# Fitting a nanobody to the toxin Doc

The starting nanobody lays its three binding loops, the CDRs, across helices of the bacterial toxin Doc. All structures and outcomes here are computed predictions, not assay results.

Doc: MRCVAWRSEWRKRAALDLPQRLRVVHKLQLDELGGQEGVRDEGLLDSALQRPRNQWAYAQADPAMMAAVYAHGIAKNHPFIDGNKRTAGVVCDTFLALNGFLVEASNNEWYEAVLGLAAGEVSDQQFAQWLRDHLVESAR

Starting nanobody: QVQLQESGGGLVQAGGSLRLSCAASGSISIFMKSTWYRQAPGKQREWVATMTFFDYIAYASSVEGRFTLSRDNAKNTVYLQMNSLKPEDTAVYYCNLSYFFDSYWGQGTQVTVSS

Modelled complex:
């Protein structure tokens, strides 16, 4: 039941909101922390948003794998001019929280995990496993 | 530099209500994620509720329908309204506020629910 309810609820929430909210988070962090806002490559951004849907639809990805694919598409491929790593971290964390999953990790652990993903030193699967190892059991 | 102050805990009878506050001070005007946890003596820390920047809110099943998470951005404060309290809600409640790769914890506020 949790798996089925999760997939149905994810489609309602994520499909409606996540693309717009990604752009808002990107702009907000640059307004407060500096750097050049904007999308560097719309094709890479579209790909980053579509890959998790493909993983869900065709590979039956769990929430951690979907979050990892979101983070990878942003952190590694740099669809934005600046702030890609911070945006990747927030999107990953927000996606999991929306689906009732909480990642419990220190700020340094988060930074190191996203940096490794961005540098190509950590694969999507390895990042997803890191997320699974840091999830607090979901009440939802 | 951001500092958190939790307040609103105390002793209350079963069926009662408390409102916890988590106030942030400093240069940050908005948080990406606001989370409440609780830890009862001898137990692991338990997730209670999370609100994202976009006002998506999720609750632990043990508190859903009884607790309400909200915020006042003008005061940089997050609230946990706890209604219909039960003895099993007795714990130290911790607030965690996230700002990108930074997060901040309070020292905790004790909630004790007597029967």
């Amino acid at each position: 039941m949790r798996c089925v309810a999760w997939r149905s609820e994810w489609r309602k929430r994520a499909a409606l909101d996540l693309p717009q909210r990604l752009r808002v988070v990107h702009k907000l962090q640059l307004d407060e922390l500096g750097g050049q806002e904007g999308v560097r490559d719309e094709g890479l951004l579209d790909s980053a948003l579509q890959r998790p849907r493909n993983q869900w639809a065709y590979a039956q990805a769990d929430p951690a794998m979907m979050a990892a694919v979101y983070a990878h598409g942003i952190a590694k491929n740099h669809p934005f001019i600046d702030g890609n790593k911070r945006t990747a971290g927030v999107v990953c964390d927000t996606f999991l929280a929306l689906n009732g999953f909480l990642v419990e990790a220190s700020n340094n652990e988060w930074y190191e995990a996203v940096l490794g993903l961005a540098a190509g030193e950590v694969s999507d699967q390895q990042f997803a496993q890191w997320l699974r190892d840091h999830l607090v059991e979901s009440a939802r | 530099q951001v500092q958190l102050q939790e307040s609103g805990g105390g002793l209350v009878q079963a069926g009662g209500s408390l409102r916890l506050s988590c106030a942030a001070s400093g240069s940050i005007s908005i948080f990406m994620k606001s989370t409440w946890y609780r830890q009862a003596p001898g137990k692991q820390r338990e997730w209670v509720a999370t609100m994202t920047f976009f006002d998506y809110i999720a609750y632990a099943s043990s508190v859903e329908g009884r607790f309400t998470l909200s915020r006042d951005n003008a005061k940089n404060t997050v609230y946990l309204q706890m209604n219909s309290l039960k003895p099993e809600d007795t714990a130290v409640y911790y607030c965690n506020l996230s700002y990108f790769f930074d997060s901040y914890w309070g020292q905790g506020t004790q909630v004790t629910v007597s029967s």

Numbering is sequential along each chain. In every contact described, the nanobody residue comes first and its partners belong to Doc.

In CDR1, Lys33 forms a salt bridge with Doc's Asp93. In CDR2, Phe54 rests against Arg21, Val24 and Val25. In CDR3, Phe101 nestles among Lys85, Arg86, Trp110, Tyr111 and Val114. Each round edits the running best, initially this design, and only improvements carry forward.

## CDR3 and CDR2

Problem, round 1: Tyr99 hydrogen-bonds to Doc's Glu32, and Ser103 to Asn107. True or false: Tyr99→Phe/Ser103→Arg changes predicted binding very little.

Solution: True, so the starting design stays. Phe99 loses the hydrogen bond but still touches Glu32 and Leu33, while Arg103 makes a backbone hydrogen bond with Asn107. Neither hydroxyl seems essential here.

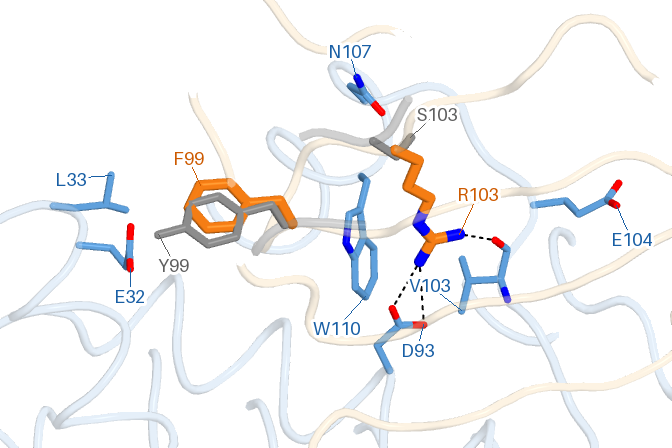
Tyr99→Phe/Ser103→Arg near Doc's Glu32, Leu33 and Asn107, with old side chains gray, new ones orange and Doc's residues blue. Only one of the repeated predictions is pictured each time, with dashes for its possible hydrogen bonds; the text counts only contacts that most of the models share.

Problem, round 2: Asp55 has no steady contact, while Phe100 touches Doc's Val25, Gln29, Arg86 and Val90. Is predicted binding increased, decreased or unchanged by Asp55→Gly/Phe100→Met?

Solution: Greatly increased, making this the running best. The nanobody shifts, and Met100 settles against Arg86, Gly89, Val90 and Trp110, with a backbone hydrogen bond to Asn107. Asp102 gains a salt bridge to Arg86. Flexible methionine may fit better, and glycine may relax CDR2, but their contributions cannot be separated.

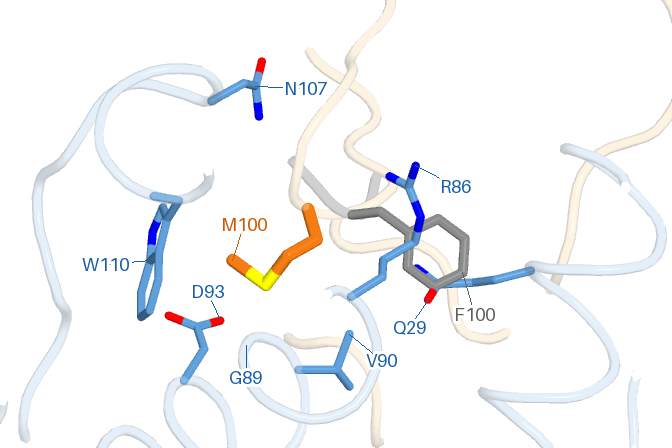
Phe100→Met beside Doc's Arg86, Gly89, Val90 and Trp110.

Problem, round 3: Tyr59 shares a backbone hydrogen bond with Doc's Ala139, and Asp102 pairs with Arg86. Does Tyr59→Asp/Asp102→Leu make a weaker or stronger partner?

Solution: Much weaker, the prediction says. The pose moves, Asp59 only grazes Doc's tail, and Leu102 lies against Leu28, Gln29, Glu32 and Leu33. That packing probably cannot repay the lost salt bridge and hydrogen bond.

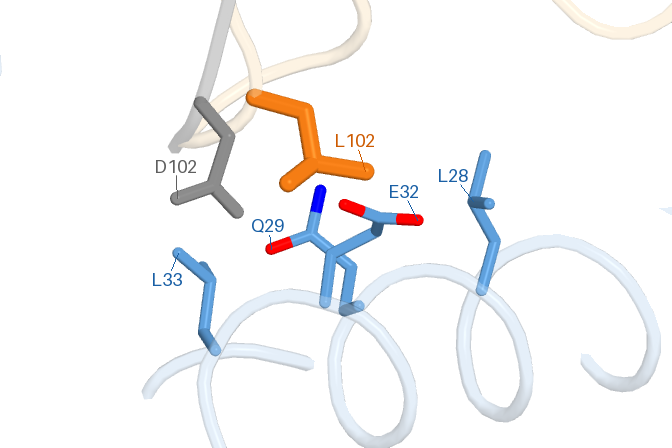
Asp102→Leu near Doc's Leu28, Gln29 and Glu32, with the old binder laid onto the new pose.

Problem, round 4: Phe54 covers Doc's Arg21, Leu22, Val25 and Thr94, while Met100 reaches Arg86 and Trp110. Is Phe54→Gln/Met100→Ile a stronger or weaker binder than the running best?

Solution: Weaker, as modelled. Gln54 touches only Leu98, and Ile100 trades Arg86 for Asp93. Lost aromatic packing is a plausible cause, though branched isoleucine may also fit less well.

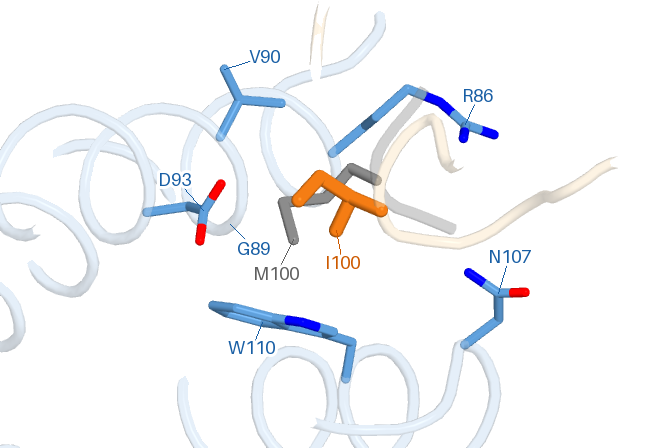
Met100→Ile among Doc's Arg86, Asp93 and Trp110.

Problem, round 5: Thr52 touches Doc's Ala97, Phe54 the Arg21 patch, and Tyr99 both Glu32 and Leu33. How does binding shift, if at all, with Thr52→Tyr/Phe54→Asp/Tyr99→Asn?

Solution: The prediction shifts downward. Tyr52 adds contact with Thr94, Asp54 forms a salt bridge with Arg21, and Asn99 hydrogen-bonds to Glu32 but leaves Leu33. The new polar contacts apparently fail to replace the hydrophobic ones.

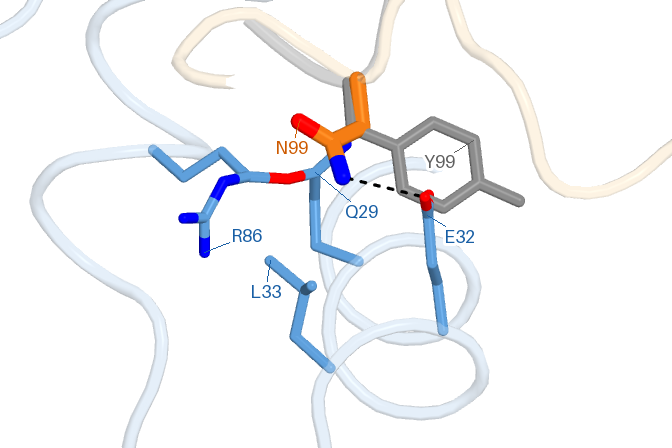
Tyr99→Asn beside Doc's Glu32, Leu33 and Arg86.

## Around Doc's Asn107, Arg21 and Asp93

Problem, round 6: Ser27 grazes Doc's Glu32, while Ser98 and Ser103 hydrogen-bond to Asn107. Does Ser27→Lys/Ser98→His/Ser103→Leu improve or worsen binding?

Solution: It sharply worsens predicted binding. No reliable pose emerges, so contacts cannot explain why. Larger side chains might crowd Doc's Asn107.

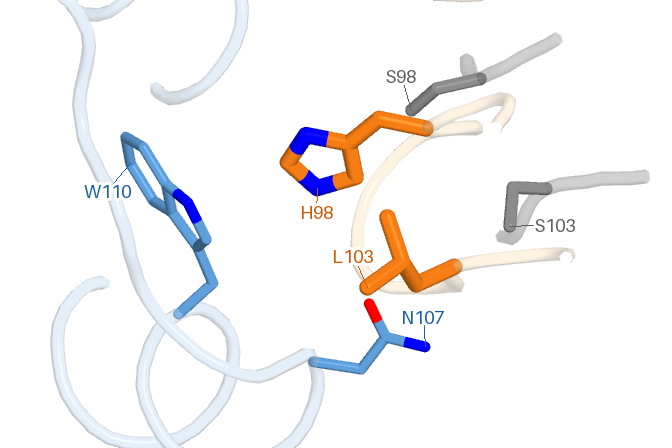
Ser98→His/Ser103→Leu near Doc's Asn107 and Trp110.

Problem, round 7: Phe31, Phe53 and Phe54 all touch Doc's Val25 and nearby residues. True or false: Phe31→Tyr/Phe53→Tyr/Phe54→Tyr changes binding very little.

Solution: False; computed binding deteriorates. Tyr31 has no steady partner, Tyr53 touches Val90 and Asp93, and Tyr54 keeps Arg21 and Thr94. All leave Val25, suggesting that hydroxyls suit this greasy patch poorly.

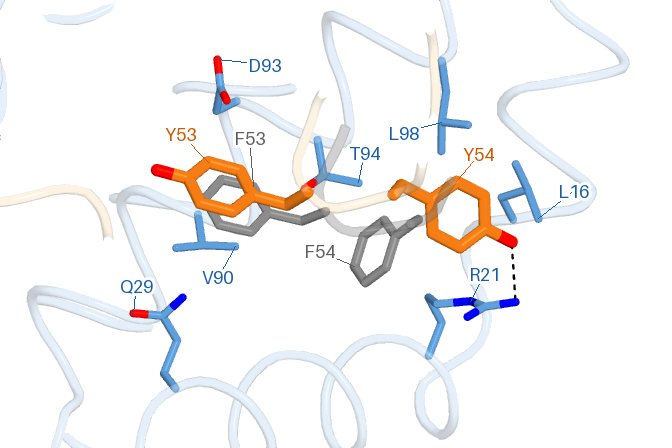
Phe53→Tyr/Phe54→Tyr near Doc's Arg21, Val90, Asp93 and Thr94.

Problem, round 8: Ser29 brushes Doc's Leu28, Lys33 pairs with Asp93, and Met100 lies against Val90 and Trp110. Classify binding after Ser29→Phe/Lys33→Tyr/Met100→Gln as increased, decreased or unchanged.

Solution: Greatly decreased in the prediction, with no dependable placement to inspect. Removing a salt bridge and putting an amide in a hydrophobic site are both suspects.

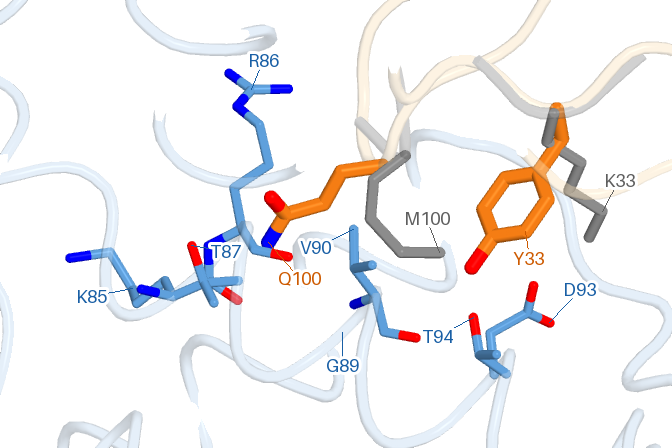
Lys33→Tyr/Met100→Gln near Doc's Arg86, Val90 and Asp93, with the variant laid onto the earlier pose.

## Around Doc's Ala97 and Trp110

Problem, round 9: Tyr56 rests on Doc's Ala97 and Leu98, Asp102 pairs with Arg86, and Ser103 hydrogen-bonds to Asn107. Is Tyr56→Lys/Asp102→Asn/Ser103→Asn a weaker or stronger partner?

Solution: Far weaker, by prediction, and its pose is uncertain. The edits remove an aromatic ring and a negative charge, plausibly sacrificing both packing and the salt bridge.

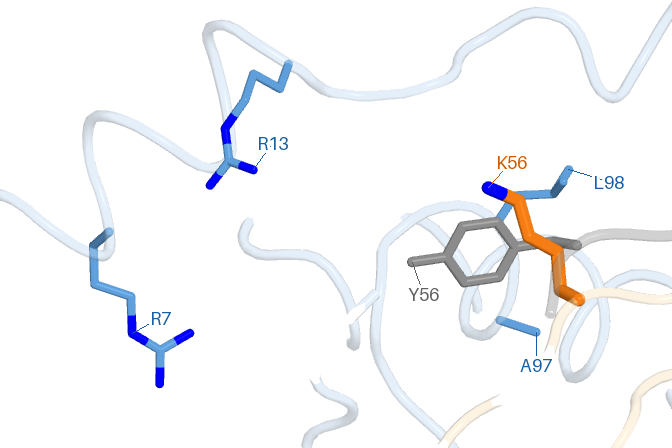
Tyr56→Lys near Doc's Arg13, Ala97 and Leu98.

Problem, round 10: Tyr56 covers Doc's Ala97 and Leu98, Ser98 hydrogen-bonds to Asn107, and Tyr104 skims Glu32. Is Tyr56→Pro/Ser98→Gln/Tyr104→Asn stronger or weaker than the running best?

Solution: Much weaker, as computed. Pro56 exchanges Leu98 for Ser138, Gln98 still bonds to Asn107, and Asn104 makes no lasting contact. Met100 loses its backbone bond to Asn107. Proline may strain CDR2 while covering less surface.

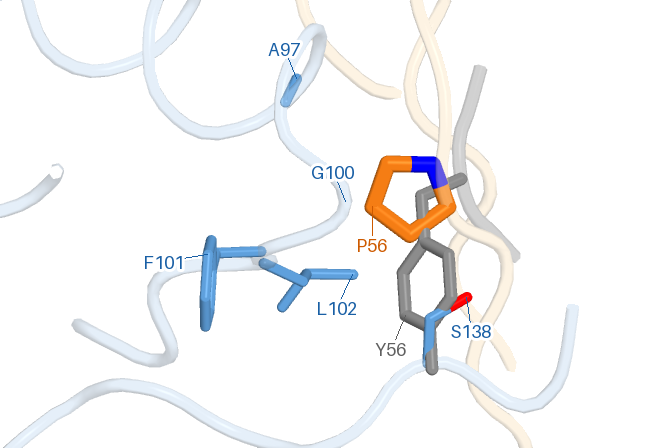
Tyr56→Pro near Doc's Ala97 and Ser138, with the old binder laid onto the new pose.

Problem, round 11: Phe31 touches Doc's Val24, Val25 and Leu28, and Phe101 sits among Lys85, Arg86, Trp110, Tyr111 and Val114. Which way, if any, does Phe31→Ile/Phe101→Arg shift binding?

Solution: Steeply downward in the prediction, leaving no trustworthy pose. Arginine probably suits a hydrophobic pocket edged with positive charges poorly, though Ile31 may contribute.

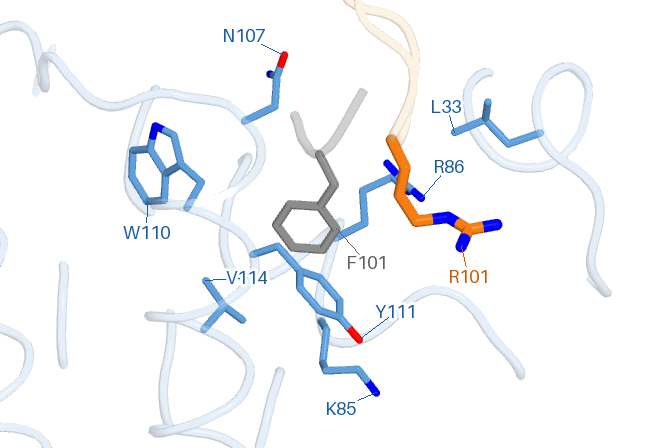
Phe101→Arg near Doc's Lys85, Arg86 and Trp110, with the variant laid onto the earlier pose.

Problem, round 12: Met32 has no steady contact, Thr52 touches Doc's Ala97, and Ala58 touches Leu102. Does Met32→His/Thr52→Tyr/Ala58→Ile improve or worsen binding?

Solution: It improves predicted binding and becomes the running best. His32 meets Val90 and hydrogen-bonds to Asp93, Tyr52 spans Asp93, Thr94 and Ala97, and Ile58 reaches Leu102 and Ser138. Broader coverage likely outweighs losses elsewhere, including Phe54's contact with Val25. No single edit earns the credit, and Tyr52 also appears in round 5's setback.

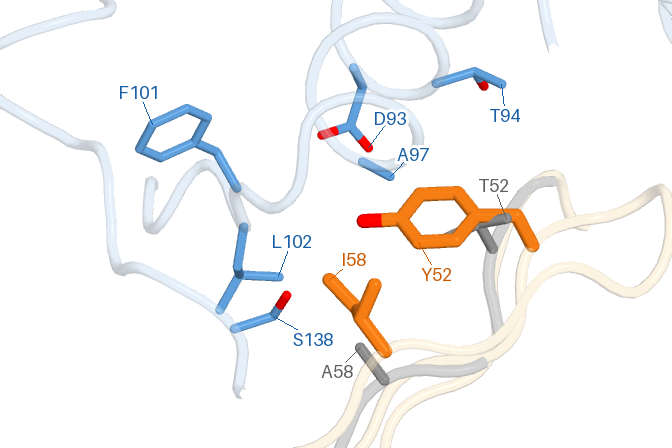
Thr52→Tyr/Ala58→Ile near Doc's Asp93, Ala97, Leu102 and Ser138.

## Around Doc's Gln29 and Arg86

Problem, round 13: Ile30 touches Doc's Gln29 and Glu32, Phe54 meets Arg21, Thr94 and Leu98, and Phe101 fills the Trp110 pocket. True or false: Ile30→Val/Phe54→Tyr/Phe101→Tyr changes binding very little.

Solution: False; modelled binding deteriorates. Val30 lacks Ile30's backbone bond to Gln29, while Tyr54 keeps the same partners. Tyr101 gains a backbone bond to Asn107 but loses Lys85 and Val114, perhaps because its hydroxyl resists burial.

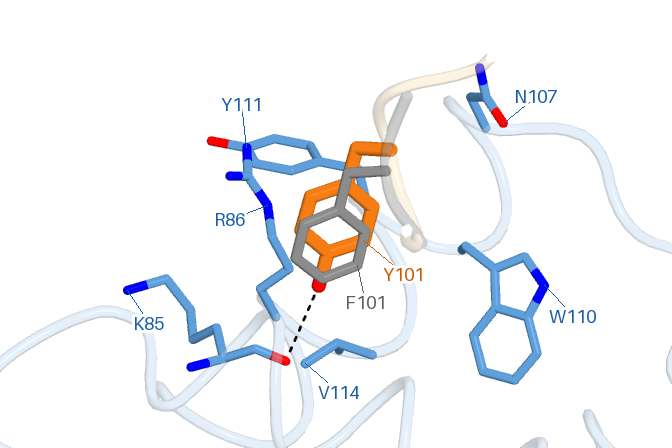
Phe101→Tyr among Doc's Lys85, Trp110, Tyr111 and Val114.

Problem, round 14: Tyr59 bonds to Doc's Ala139, while Met100 and Phe101 both touch Arg86 and Trp110. Is binding increased, decreased or unchanged by Tyr59→Glu/Met100→Tyr/Phe101→Ile?

Solution: About unchanged in the prediction, so the running best stays. Glu59 preserves the backbone bond. Ile101 touches only Asn107 and Tyr111, but Tyr100 covers Arg86, Gly89, Trp110 and Val114. One ring seems to stand in for the other.

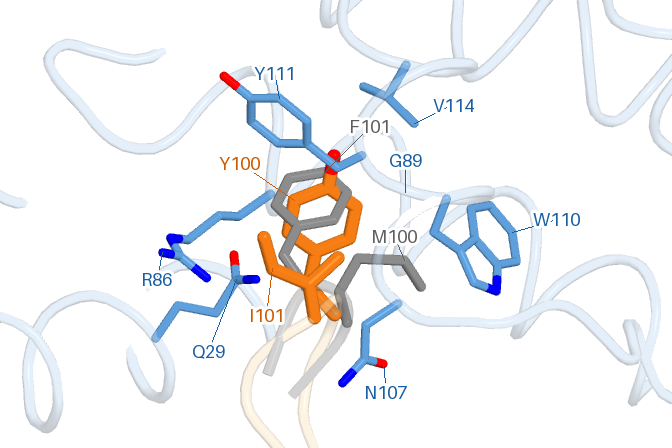
Met100→Tyr/Phe101→Ile near Doc's Arg86, Trp110, Tyr111 and Val114.

Problem, round 15: Lys33 pairs with Doc's Asp93, and Met100 touches Arg86, Gly89, Val90, Asp93 and Trp110. Does Lys33→Leu/Met100→Thr make a weaker or stronger partner?

Solution: A far weaker one is predicted. Leu33 scarcely reaches Asp93, and Thr100 packs only against Gly89, with a backbone bond to Asn107. Losing both charge pairing and reach probably explains the drop.

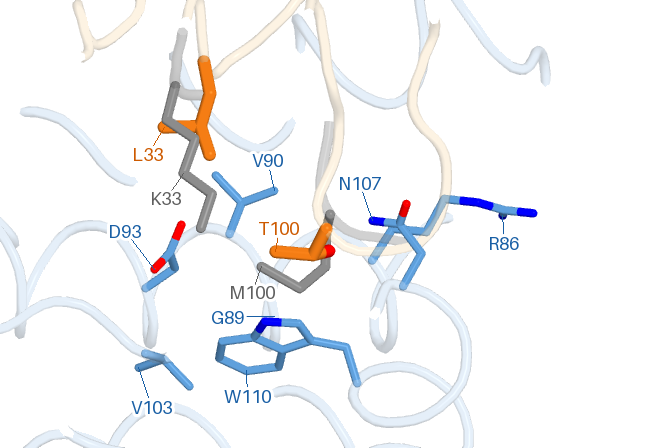
Lys33→Leu/Met100→Thr near Doc's Gly89, Asp93 and Trp110.

## The whole interface

The overall best is round 12's design, carrying Met32→His/Thr52→Tyr/Asp55→Gly/Ala58→Ile/Phe100→Met. Its predicted binding is far better than the start's, with moderate confidence in the modelled interface.

Final nanobody: QVQLQESGGGLVQAGGSLRLSCAASGSISIFHKSTWYRQAPGKQREWVATMYFFGYIIYASSVEGRFTLSRDNAKNTVYLQMNSLKPEDTAVYYCNLSYMFDSYWGQGTQVTVSS

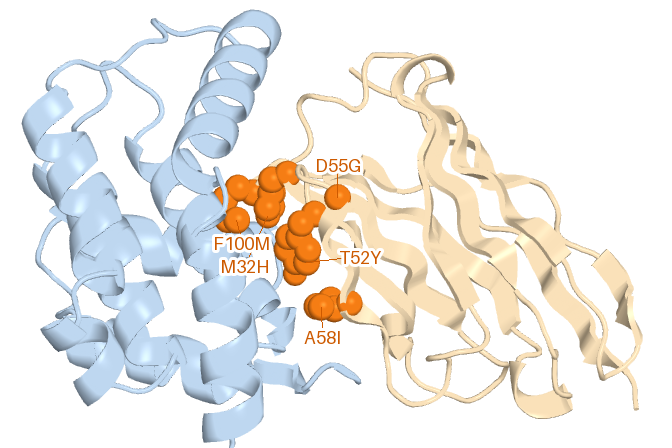
The final complex, with Doc pale blue, the nanobody pale orange and side chains that differ from the start as orange spheres.

Because the edits come in groups, lessons about single positions are inferences. The predictions favor substantial hydrophobic side chains at nanobody positions 100 and 101, facing Doc's Trp110: methionine with phenylalanine, or tyrosine with isoleucine. Around them, they favor Lys33 and His32 facing Asp93, Asp102 facing Arg86, and a small polar residue at 98 facing Asn107.

In CDR2, they favor aromatic rings at 52, 53, 54 and 56 over Doc's Arg21, Thr94 and Ala97, glycine at 55, and Ile58 against Leu102. Position 59 bonds through its backbone and seems more tolerant.

The predictions argue against breaking either salt bridge, making the nanobody's Phe54 or Phe101 more polar, replacing Tyr56 with lysine or proline, and putting glutamine or threonine at 100.